Heavy- and light-chain substitutions in an antibody Fv against dynein light chain Tctex-type 1

The target is dynein light chain Tctex-type 1: MDENLNSIVSEETTFPVDDVSKIIKSAVEEVIERNTYQHSKVKQWSDKIVEQVLNHLKDLNKSFKYITTCVIMQKNGAGFHTASSCFWDPATDGSCTVRWENKSMYCIISVFGLAI

The starting design is an antibody Fv, heavy chain then light chain, with each chain numbered sequentially from its own first residue: VH: EVQLQESGPSLVKPSQTLSLTCSVTGDSITRRYWSWIRKFPGNKLEYMGYIDILGDTLYHPSLKSRISITRDTSKNQYYLQLNSVTTEDTATYYCARDPLDYWGQGTSVTVSS VL: DIVLTQSPATLSVTPGDSVSLSCRASQSDDIIIHWYQQKSHESPRLLIKYDSIRASGIPSRFSGSGSGTDFTLSINSVETEDFGMYFCQQDRGGLKTFGGGTKLEIK

Here is the predicted structure of the unmutated complex.
């Protein structure tokens, strides 16, 4: 059996959680790591983060449809909770949530991937 | 196929402005970040900065007072302008697409009297 | 500024040897490293992104590993087309820094 062929097929049909996590962290840091929360800017920042994440996910060349969500929240003491649930194929599909923060804000990014 | 091509002068005098163009085919410059990188004699690479999907820029701090990156979306081109050049700006200049997966062939620029 | 130190500066090998190229960051854990190959008179070519992900079209003999401040590019069974310069690059906060390079040359 050709191990390289099996490895290639497995990688195309398995959600790459660790790779996705690195992509998300890199995109968040690039856009907002050096910024202080500004309400007038959060739309632009979330748009940039989501587009960067999706572009870099596409560059993985895996057979997935992706959904990316981005929440930017000012640190002001308010509580926040979110939940998600999926009916999917747990052998191939997956998700990754990154909870990022700096001194002034939280940024929570989730990626859901469904194998095609 | 994504392709990038640098163009501009190969010789610039000290104190003048270096201006380069990157022509992009096979991709839209509004859908990605676009970078300028240079390679000095002696194989040292320096990341100069980028222009992002909304046209905002980030520059290396050492260049911030002299550098400008702009774009023309109708021509699918983006540009480097480096003011007040010295002989230390002699290098091969590359344009590249984020995440630096496609590069132009590079253009050699000499700064000399 | 984060300084990336690549070692060795030059590595002389025979085709078929397996080698490891080192990239060490001067500070800060959680740095993400990308690796590039540049042959004479060519543009840099992305090999490895995000520490360990091979770029499209890169042979499986190339692999990346490491974390924190210490990163390694491994080439199993060097081929004649692999000789050239290798650069690491950190990608944190949008400002990118390249290492000084390792020259891989035939013994």
């Amino acid at each position: 059996m050709d191990e390289n062929l099996n490895s290639i097929v497995s990688e195309e049909t398995t959600f790459p959680v660790d790779d996705v996590s690195k992509i998300i962290k890199s995109a968040v840091e690039e856009v907002i790591e050096r910024n202080t929360y500004q309400h007038s800017k959060v739309k632009q920042w979330s748009d940039k983060i989501v587009e960067q994440v999706l572009n870099h996910l596409k560059d993985l060349n895996k057979s997935f449809k992706y959904i990316t969500t981005c929440v930017i929240m000012q640190k002001n003491g308010a509580g926040f909770h979110t939940a998600s649930s999926c009916f999917w194929d747990p052998a191939t599909d997956g998700s990754c949530t990154v909870r990022w923060e700096n001194k002034s804000m939280y940024c929570i990014i989730s990626v859901f991937g469904l194998a095609i | 196929e994504v392709q990038l091509q640098e163009s501009g002068p190969s010789l610039v005098k000290p104190s003048q402005t270096l201006s380069l163009t990157c022509s992009v085919t096979g991709d839209s410059i509004t859908r990605r970040y676009w970078s300028w990188i240079r390679k000095f004699p002696g194989n040292k690479l320096e990341y100069m900065g980028y222009i992002d999907i909304l046209g905002d820029t980030l520059y290396h701090p050492s260049l911030k007072s002299r550098i400008s990156i702009t774009r023309d979306t109708s021509k699918n081109q983006y540009y480097l302008q480096l003011n007040s050049v010295t002989t230390e700006d002699t290098a091969t200049y590359y344009c590249a697409r984020d995440p630096l997966d496609y590069w132009g062939q590079g253009t050699s620029v000499t700064v000399s009297s | 500024d984060i300084v990336l130190t690549q070692s060795p500066a030059t590595l002389s090998v025979t085709p078929g040897d397996s080698v490891s190229l080192s990239c060490r960051a001067s500070q800060s854990d959680d740095i993400i490293i990308h690796w590039y190959q540049q042959k004479s008179h060519e543009s840099p070519r992305l090999l490895i992104k995000y520490d360990s992900i091979r770029a499209s079209g890169i042979p499986s003999r190339f692999s990346g590993s490491g974390s924190g401040t210490d990163f390694t590019l491994s080439i199993n069974s060097v081929e004649t087309e692999d000789f050239g310069m290798y650069f690491c690059q950190q990608d944190r906060g949008g400002l990118k820094t390249f290492g000084g390079g390792t020259k891989l040359e035939i013994k």

All structures here are computed models, and each effect on binding is a prediction, obtained by comparing how a structure prediction model rates the interface of one design against another; nothing was measured.

The first candidate carries two heavy-chain substitutions, R32L in CDR-H1 and Y50F in CDR-H2. Heavy R32 packs against target N55 and forms a salt bridge with target D59, although target K58, of like charge, is close by. Heavy Y50 makes only slight contact with target E30. The interaction made by the R32L/Y50F variant is predicted to lose a great deal of strength against the working design, which stays as it was. The model places the variant without confidence, so no new contacts can be read. A likely factor is that leucine has no charge to pair with D59, but the two changes are not separated.

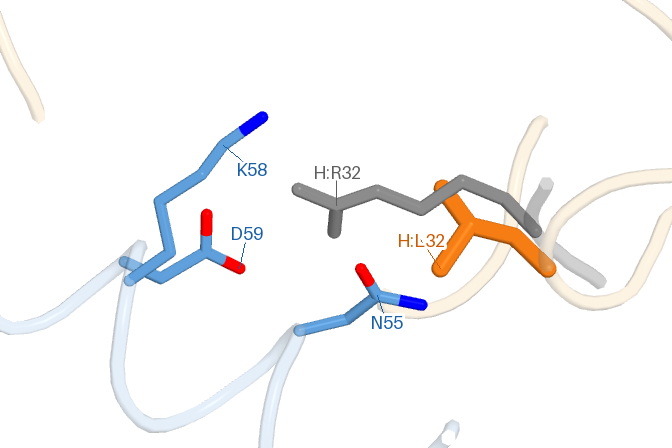
Close-up of heavy R32L, with the old side chain in gray, the new one in orange and target residues N55, K58 and D59 in blue. In every panel, a dashed line is a polar contact in that particular model; the text counts only contacts that most of the models share.

The next candidate combines heavy I53T in CDR-H2 with light D91N and R92H in CDR-L3. Heavy I53 packs on target K48 and E51, light D91 lies near target S26 with little contact, and light R92 forms a salt bridge with target E29. If the working design is edited by I53T/D91N/R92H, it is predicted to bind the target more strongly, and all three substitutions are carried forward. Heavy T53 now hydrogen-bonds to E51 and packs on it, while light N91 and H92 touch the target only lightly. Light K96 gains a salt bridge with target E30. Threonine's polar group probably suits the acidic E51 better than isoleucine does, though the gain belongs to the set.

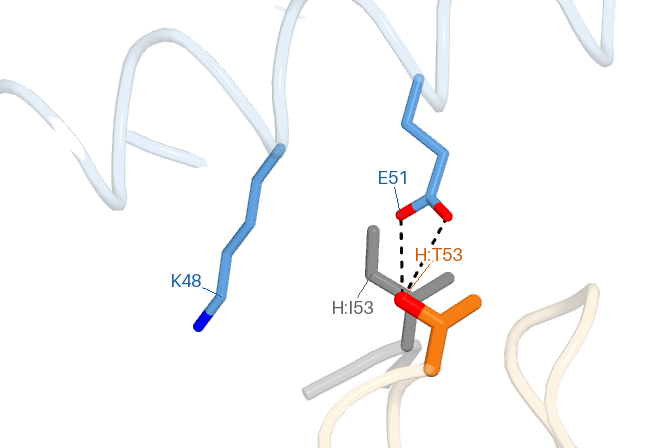
Close-up of heavy I53T with target residues K48 and E51.

Another candidate joins heavy Y33D in CDR-H1 to light Y50F in CDR-L2 and light H92R in CDR-L3. Heavy Y33 packs on target E30 and Q52. Light Y50 packs on target K22 and I23 and hydrogen-bonds to target H56, and light H92 makes slight contact with target E29 and E33. Swapped into the working design, the Y33D/Y50F/H92R change is predicted to leave binding about the same, and the working design is retained. Heavy D33 forms a salt bridge with target K48, light R92 forms one with E33, and light F50 keeps its packing without the hydrogen bond. Three contacts disappear elsewhere: the heavy T53 bond to E51, the heavy D56 salt bridge with K48 and the heavy D98 bond to H56. Gains and losses may roughly cancel.

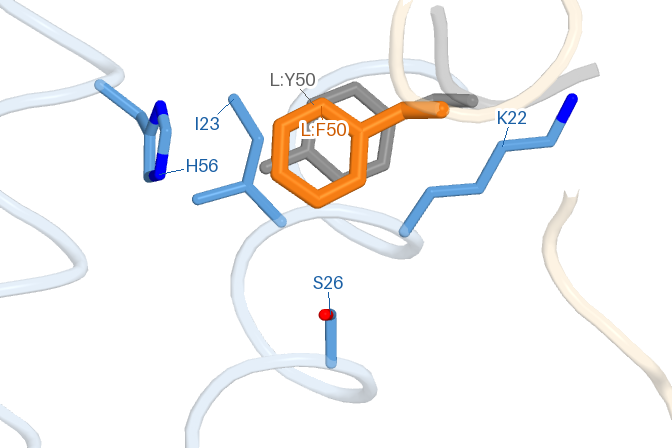
Close-up of light Y50F with target residues K22, I23, S26 and H56.

Three heavy-chain substitutions follow: R32Y in CDR-H1, and L54Q and L58Y in CDR-H2. Heavy R32 still packs on target N55 and pairs with D59, heavy L54 packs on target K48, and heavy L58 packs on target R34. The interaction made by the R32Y/L54Q/L58Y variant is predicted to lose much of its strength against the working design, which is kept. No reliable placement emerges, so the new contacts are unknown. Tyrosine, like leucine before it, cannot supply the positive charge opposite D59, which may contribute.

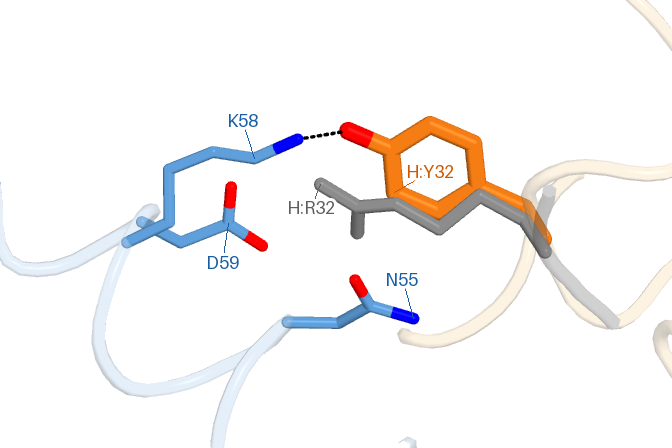
Close-up of heavy R32Y with target residues N55, K58 and D59.

The next candidate changes only the light chain, with Y50N in CDR-L2 and G94R in CDR-L3. Light Y50 packs on target K22 and I23 and bonds to H56; light G94 lies near target E29 and E30 with little contact. If the working design is edited by Y50N/G94R, it is predicted to bind the target far less strongly, and the edits are dropped. The modelled pose is too uncertain to show what replaces the old contacts. Asparagine is small and has no ring to cover K22 and I23, a plausible part of the loss.

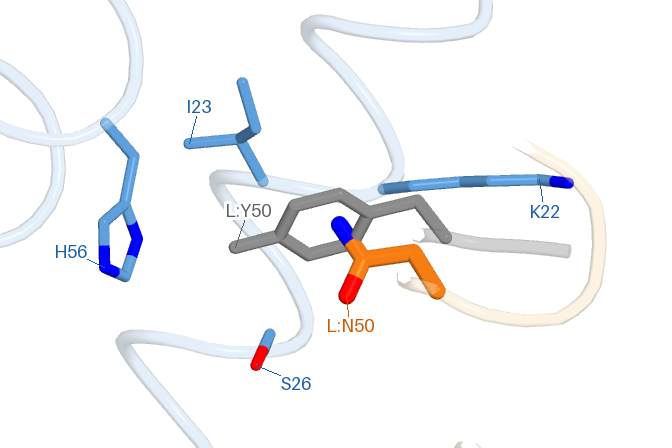
Close-up of light Y50N with target residues K22, I23, S26 and H56.

A further candidate pairs heavy D52E in CDR-H2 with light G93A in CDR-L3. Heavy D52 forms a salt bridge with target K48, and the backbone of light G93 hydrogen-bonds to target R34. Swapped into the working design, the D52E/G93A change is predicted to impair binding to the target, so neither edit is kept. Heavy E52 preserves the salt bridge and also packs on K48, while light A93 packs on target E33 and loses the bond to R34. Heavy Y33 also stops packing on Q52. The lost backbone bond may matter more than the acid swap, but the pair was not split.

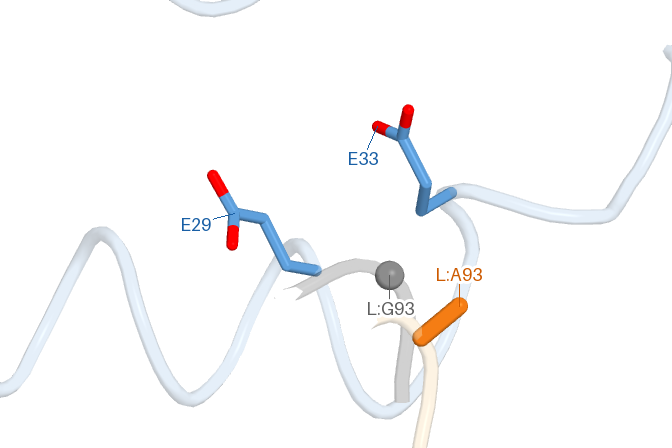
Close-up of light G93A with target residues E29 and E33.

Light Y50 is then changed again, to R, together with N91H and G93K in CDR-L3. Y50 has the contacts already described, N91 touches target S26 and E29 lightly, and G93 offers its backbone bond to R34. The interaction made by the Y50R/N91H/G93K variant is predicted to be far weaker than that of the working design, which remains in place. The binder is not confidently positioned. Arginine at 50 would bring a positive charge towards K22, and lysine at 93 would do the same near R34, so repulsion is a reasonable suspect.

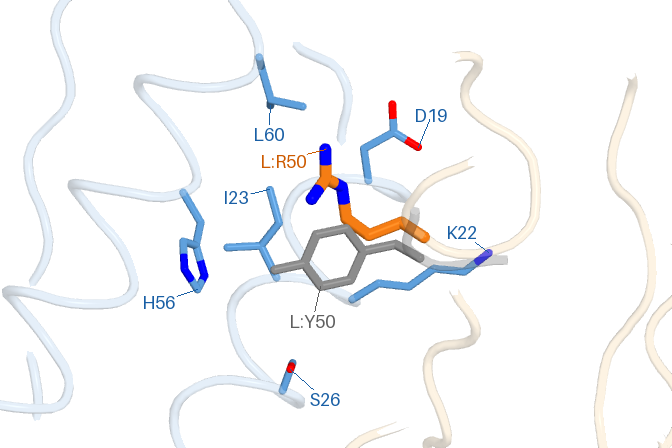
Light Y50R laid onto the earlier design's pose, with target residues D19, K22, I23, S26, H56 and L60.

Two heavy-chain changes come next, R32N in CDR-H1 and T53F in CDR-H2. R32 pairs with D59 and packs on N55, while T53 hydrogen-bonds to E51 and packs on it. If the working design is edited by R32N/T53F, it is predicted to bind the target far less strongly, and it stays unedited. The whole pose shifts. N32 now bonds to K48 and F53 packs on target Q44, while heavy D56 reaches target K41. In exchange, the heavy D52 salt bridge with K48 and the heavy R31 backbone bond to N55 are gone. Losing the charge that faces D59 may help to unseat the original pose.

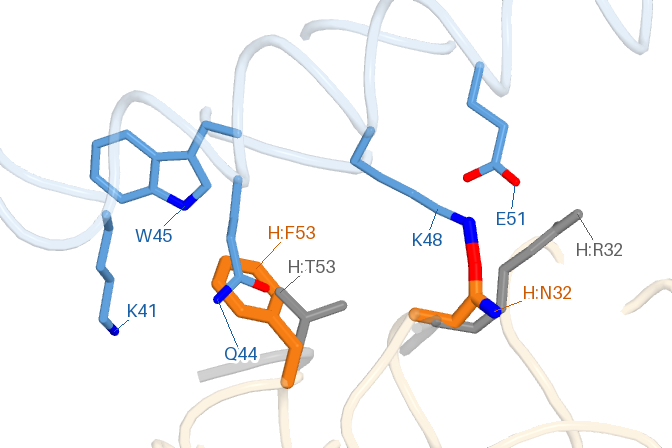
Heavy R32N and T53F, with the old binder laid onto the new pose, and target residues K41, Q44, W45, K48 and E51.

The following candidate combines heavy L58P in CDR-H2 with D98N and P99F in CDR-H3. L58 packs on R34, D98 hydrogen-bonds to H56 while sitting near the like-charged E30, and P99 packs on H56. Swapped into the working design, the L58P/D98N/P99F change is predicted to impair binding severely, and it is set aside. Without a trustworthy pose, the contacts cannot say which of the three is responsible.

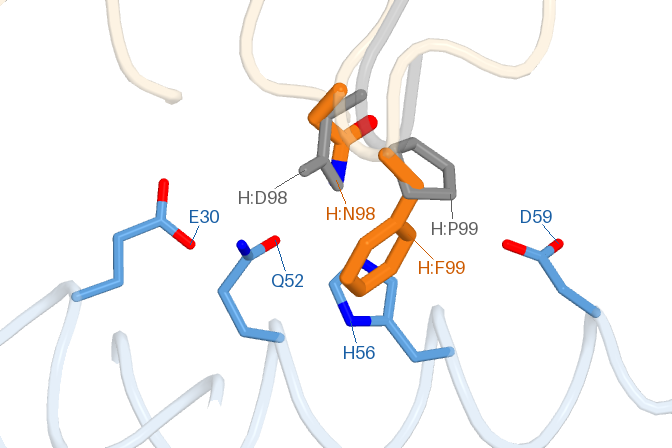
Heavy P99F and D98N laid onto the earlier design's pose, with target residues E30, Q52, H56 and D59.

Light Y50 changes once more, to Q, again alongside light G94R. The tyrosine's packing on K22 and I23 and its bond to H56 are at stake, with G94 near E29 and E30. The interaction made by the Y50Q/G94R variant is predicted to lose a large share of its strength against the working design, which does not change. Its placement is again unreliable. Glutamine is polar and lacks an aromatic ring, so it probably covers this patch poorly, though G94R could also contribute.

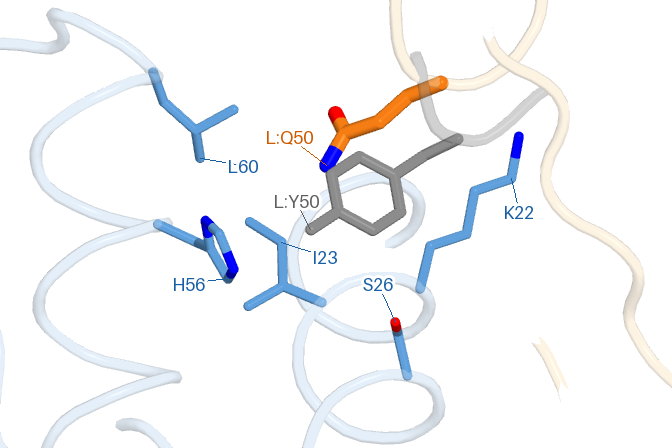
Close-up of light Y50Q with target residues K22, I23, S26, H56 and L60.

Three light-chain substitutions are combined next: D30Y and I32D in CDR-L1, and L95W in CDR-L3. D30 lies close to E29 with little contact, I32 packs on K22, and L95 just reaches R34. If the working design is edited by D30Y/I32D/L95W, it is predicted to bind the target far less strongly, and the edits are discarded. The model does not settle on a pose. Aspartate at 32 could in principle pair with K22, so charge alone does not explain the loss.

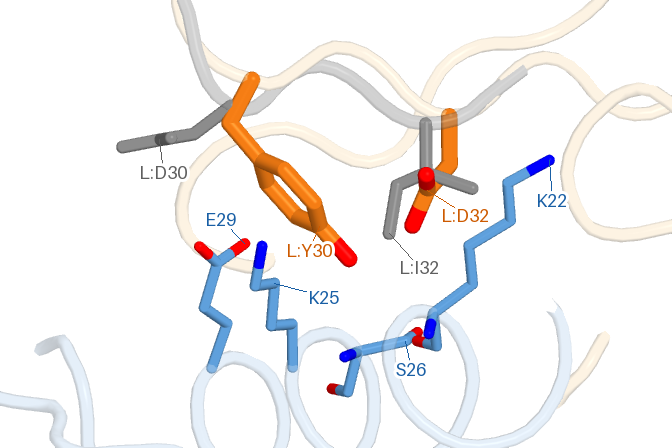
Close-up of light I32D and D30Y with target residues K22, K25, S26 and E29.

The next candidate has one change in each chain, heavy L58A in CDR-H2 and light Y50H in CDR-L2. L58 packs on R34; Y50 packs on K22 and I23 and bonds to H56. Swapped into the working design, the L58A/Y50H change is predicted to impair binding greatly, so both residues are retained. No contacts can be assigned with confidence. Both replacements are smaller, and histidine's ring is more polar than tyrosine's, so reduced packing is a fair guess.

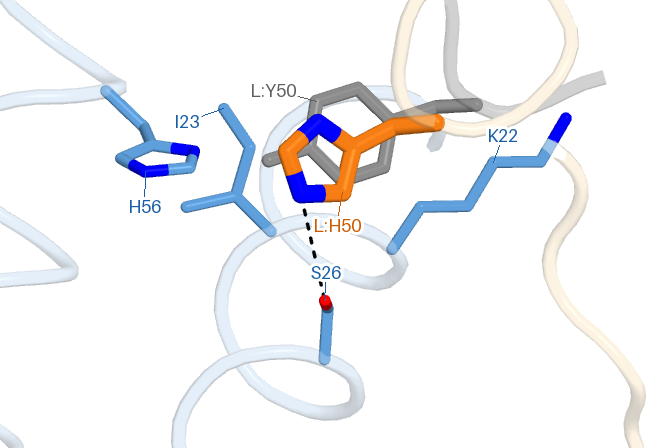
Close-up of light Y50H with target residues K22, I23, S26 and H56.

Heavy D56G in CDR-H2 is then joined by light I32M in CDR-L1 and light I53W in CDR-L2. D56 forms a salt bridge with K48, I32 packs on K22, and light I53 packs on target D19 and L60. The interaction made by the D56G/I32M/I53W variant is predicted to be much weaker than that of the working design, which stands. The pose is left unresolved. Glycine removes the charge facing K48, and tryptophan may be too bulky beside D19 and L60, but the effects cannot be told apart.

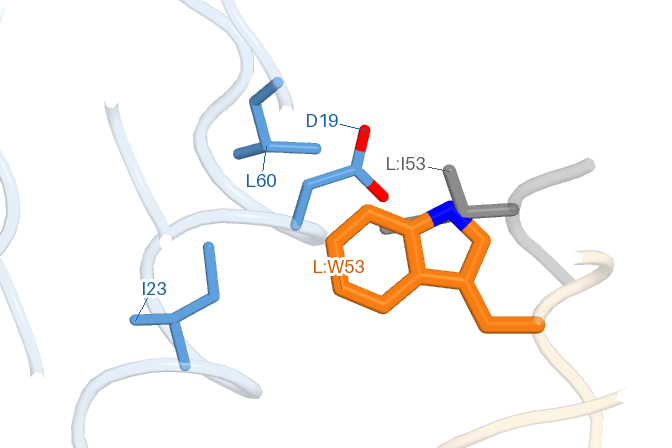
Close-up of light I53W with target residues D19, I23 and L60.

A candidate with heavy L58Q and light I32L follows. L58 packs on R34 and I32 on K22. If the working design is edited by L58Q/I32L, it is predicted to bind the target less strongly, and it is left as it was. Light L32 still packs on K22, whereas heavy Q58 only grazes R34. The weaker packing of the polar glutamine is the more visible change and may account for some of the loss.

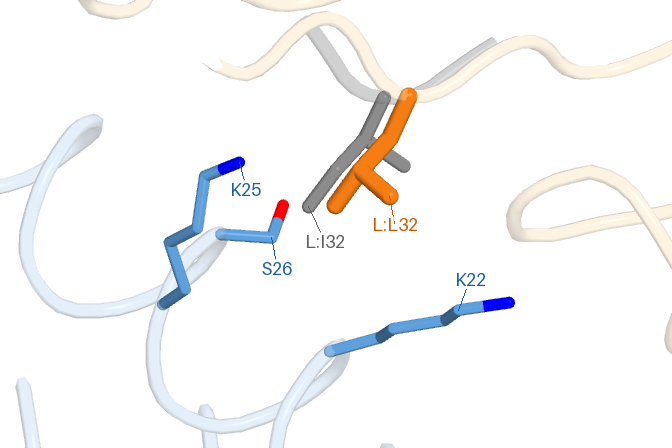
Close-up of light I32L with target residues K22, K25 and S26.

Two CDR-H2 positions change together in heavy Y50V and T53A. Y50 touches E30 lightly, and T53 both bonds to E51 and packs on it. Swapped into the working design, the Y50V/T53A change is predicted to impair binding, and it is not adopted. V50 makes no steady contact with the target, A53 barely reaches E51, and the heavy R31 backbone bond to N55 is lost. Alanine has no polar side-chain group to bond with E51, a likely contributor.

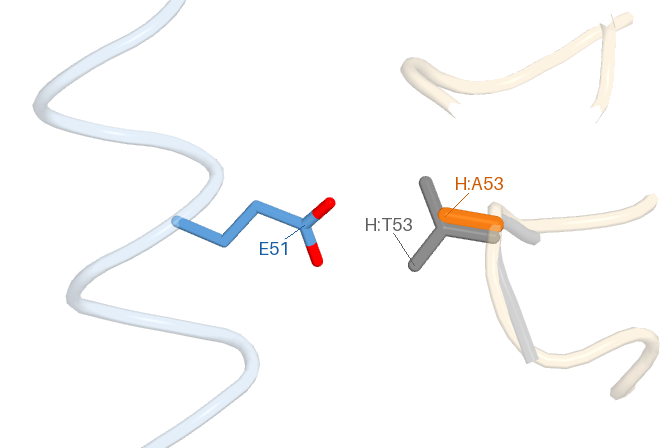
Close-up of heavy T53A with target residue E51.

The next candidate carries heavy P99L in CDR-H3 and light L95R in CDR-L3. P99 packs on H56, and L95 lies at the edge of R34. The interaction made by the P99L/L95R variant is predicted to gain strength over the working design, and both substitutions are carried forward. L99 still packs on H56, now joined by heavy D98, while light R95 has no steady contact. Heavy Y50 gains hydrogen bonds to E30 and R34, though heavy Y33 no longer packs on Q52. The new Y50 bonds probably help, but the contacts do not show which substitution brings them about.

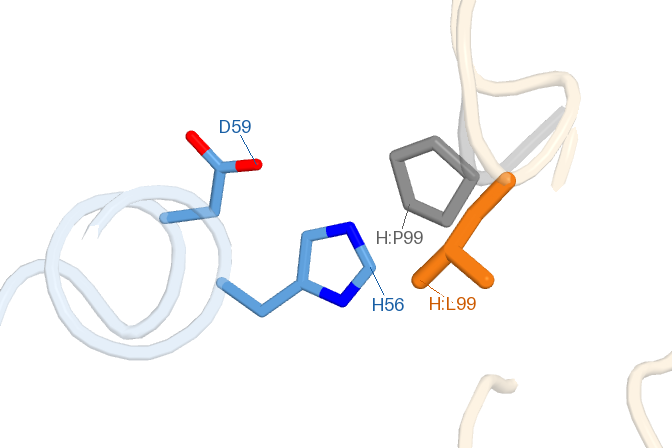
Close-up of heavy P99L with target residues H56 and D59.

Heavy D52S and L58Y, both in CDR-H2, are tried on this updated design. D52 forms a salt bridge with K48, and L58 packs on R34. If the working design is edited by D52S/L58Y, it is predicted to bind the target less strongly, and the edits are not kept. S52 barely meets K48 and Y58 only brushes E33. Heavy D56 gains a bond to Q44 and light D1 a salt bridge with R34, but heavy Y50 loses its bonds to E30 and R34. Serine's lack of charge opposite K48 is a probable part of the cost.

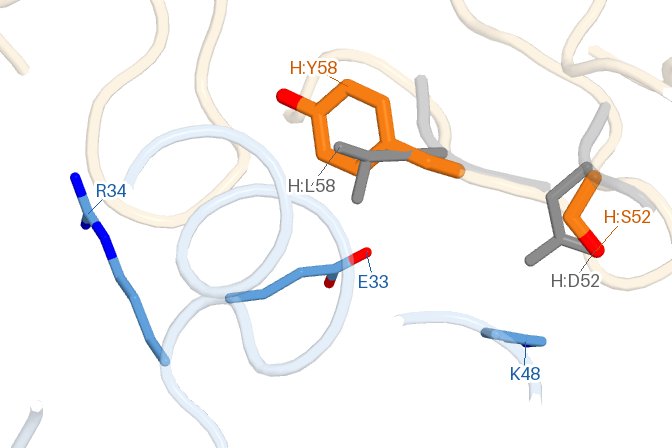
Close-up of heavy D52S and L58Y with target residues E33, R34 and K48.

The best design overall is therefore the one carrying heavy I53T and P99L with light D91N, R92H and L95R, and it is predicted to bind far more strongly than the starting design: VH: EVQLQESGPSLVKPSQTLSLTCSVTGDSITRRYWSWIRKFPGNKLEYMGYIDTLGDTLYHPSLKSRISITRDTSKNQYYLQLNSVTTEDTATYYCARDLLDYWGQGTSVTVSS VL: DIVLTQSPATLSVTPGDSVSLSCRASQSDDIIIHWYQQKSHESPRLLIKYDSIRASGIPSRFSGSGSGTDFTLSINSVETEDFGMYFCQQNHGGRKTFGGGTKLEIK

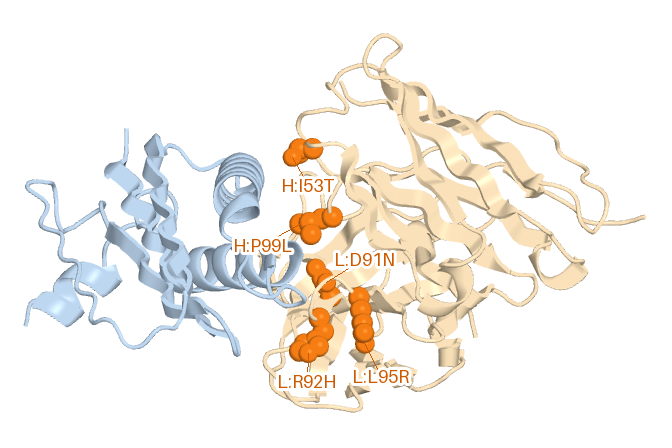
The whole final complex, with the target in pale blue, the binder in pale orange and the side chains that differ from the start as orange spheres.

Taken together, the predictions favor a binder that matches the charges on this target's helices and packs between them. At heavy 32 they favor arginine, which pairs with D59; leucine, tyrosine and asparagine all accompany large losses, always with other edits. Opposite K48 they favor an acid at heavy 52, since serine accompanies a loss, and so does glutamate even with its salt bridge intact. Heavy D56 also pairs with K48, but that contact can vanish without a net predicted cost when others form.

Light 50 favors a large, mostly nonpolar ring over K22 and I23. Phenylalanine appears in a candidate that holds its strength, so the tyrosine's bond to H56 may be dispensable, while asparagine, glutamine, arginine and histidine all come with large losses. Heavy 53 favors a small side chain that can hydrogen-bond to E51, as threonine does; alanine and phenylalanine fare worse in combination. Heavy 58 favors leucine against R34, and heavy 99 accepts leucine against H56. Light 32 and 53 are best left as isoleucine on present evidence, though neither was tested alone.

The predictions advise against removing charges that face D59 or K48, adding positive charge near K22 or R34, and replacing the ring at light 50 with a small or polar side chain. Changes at light 93 and 94 also call for caution, although their separate effects remain unknown.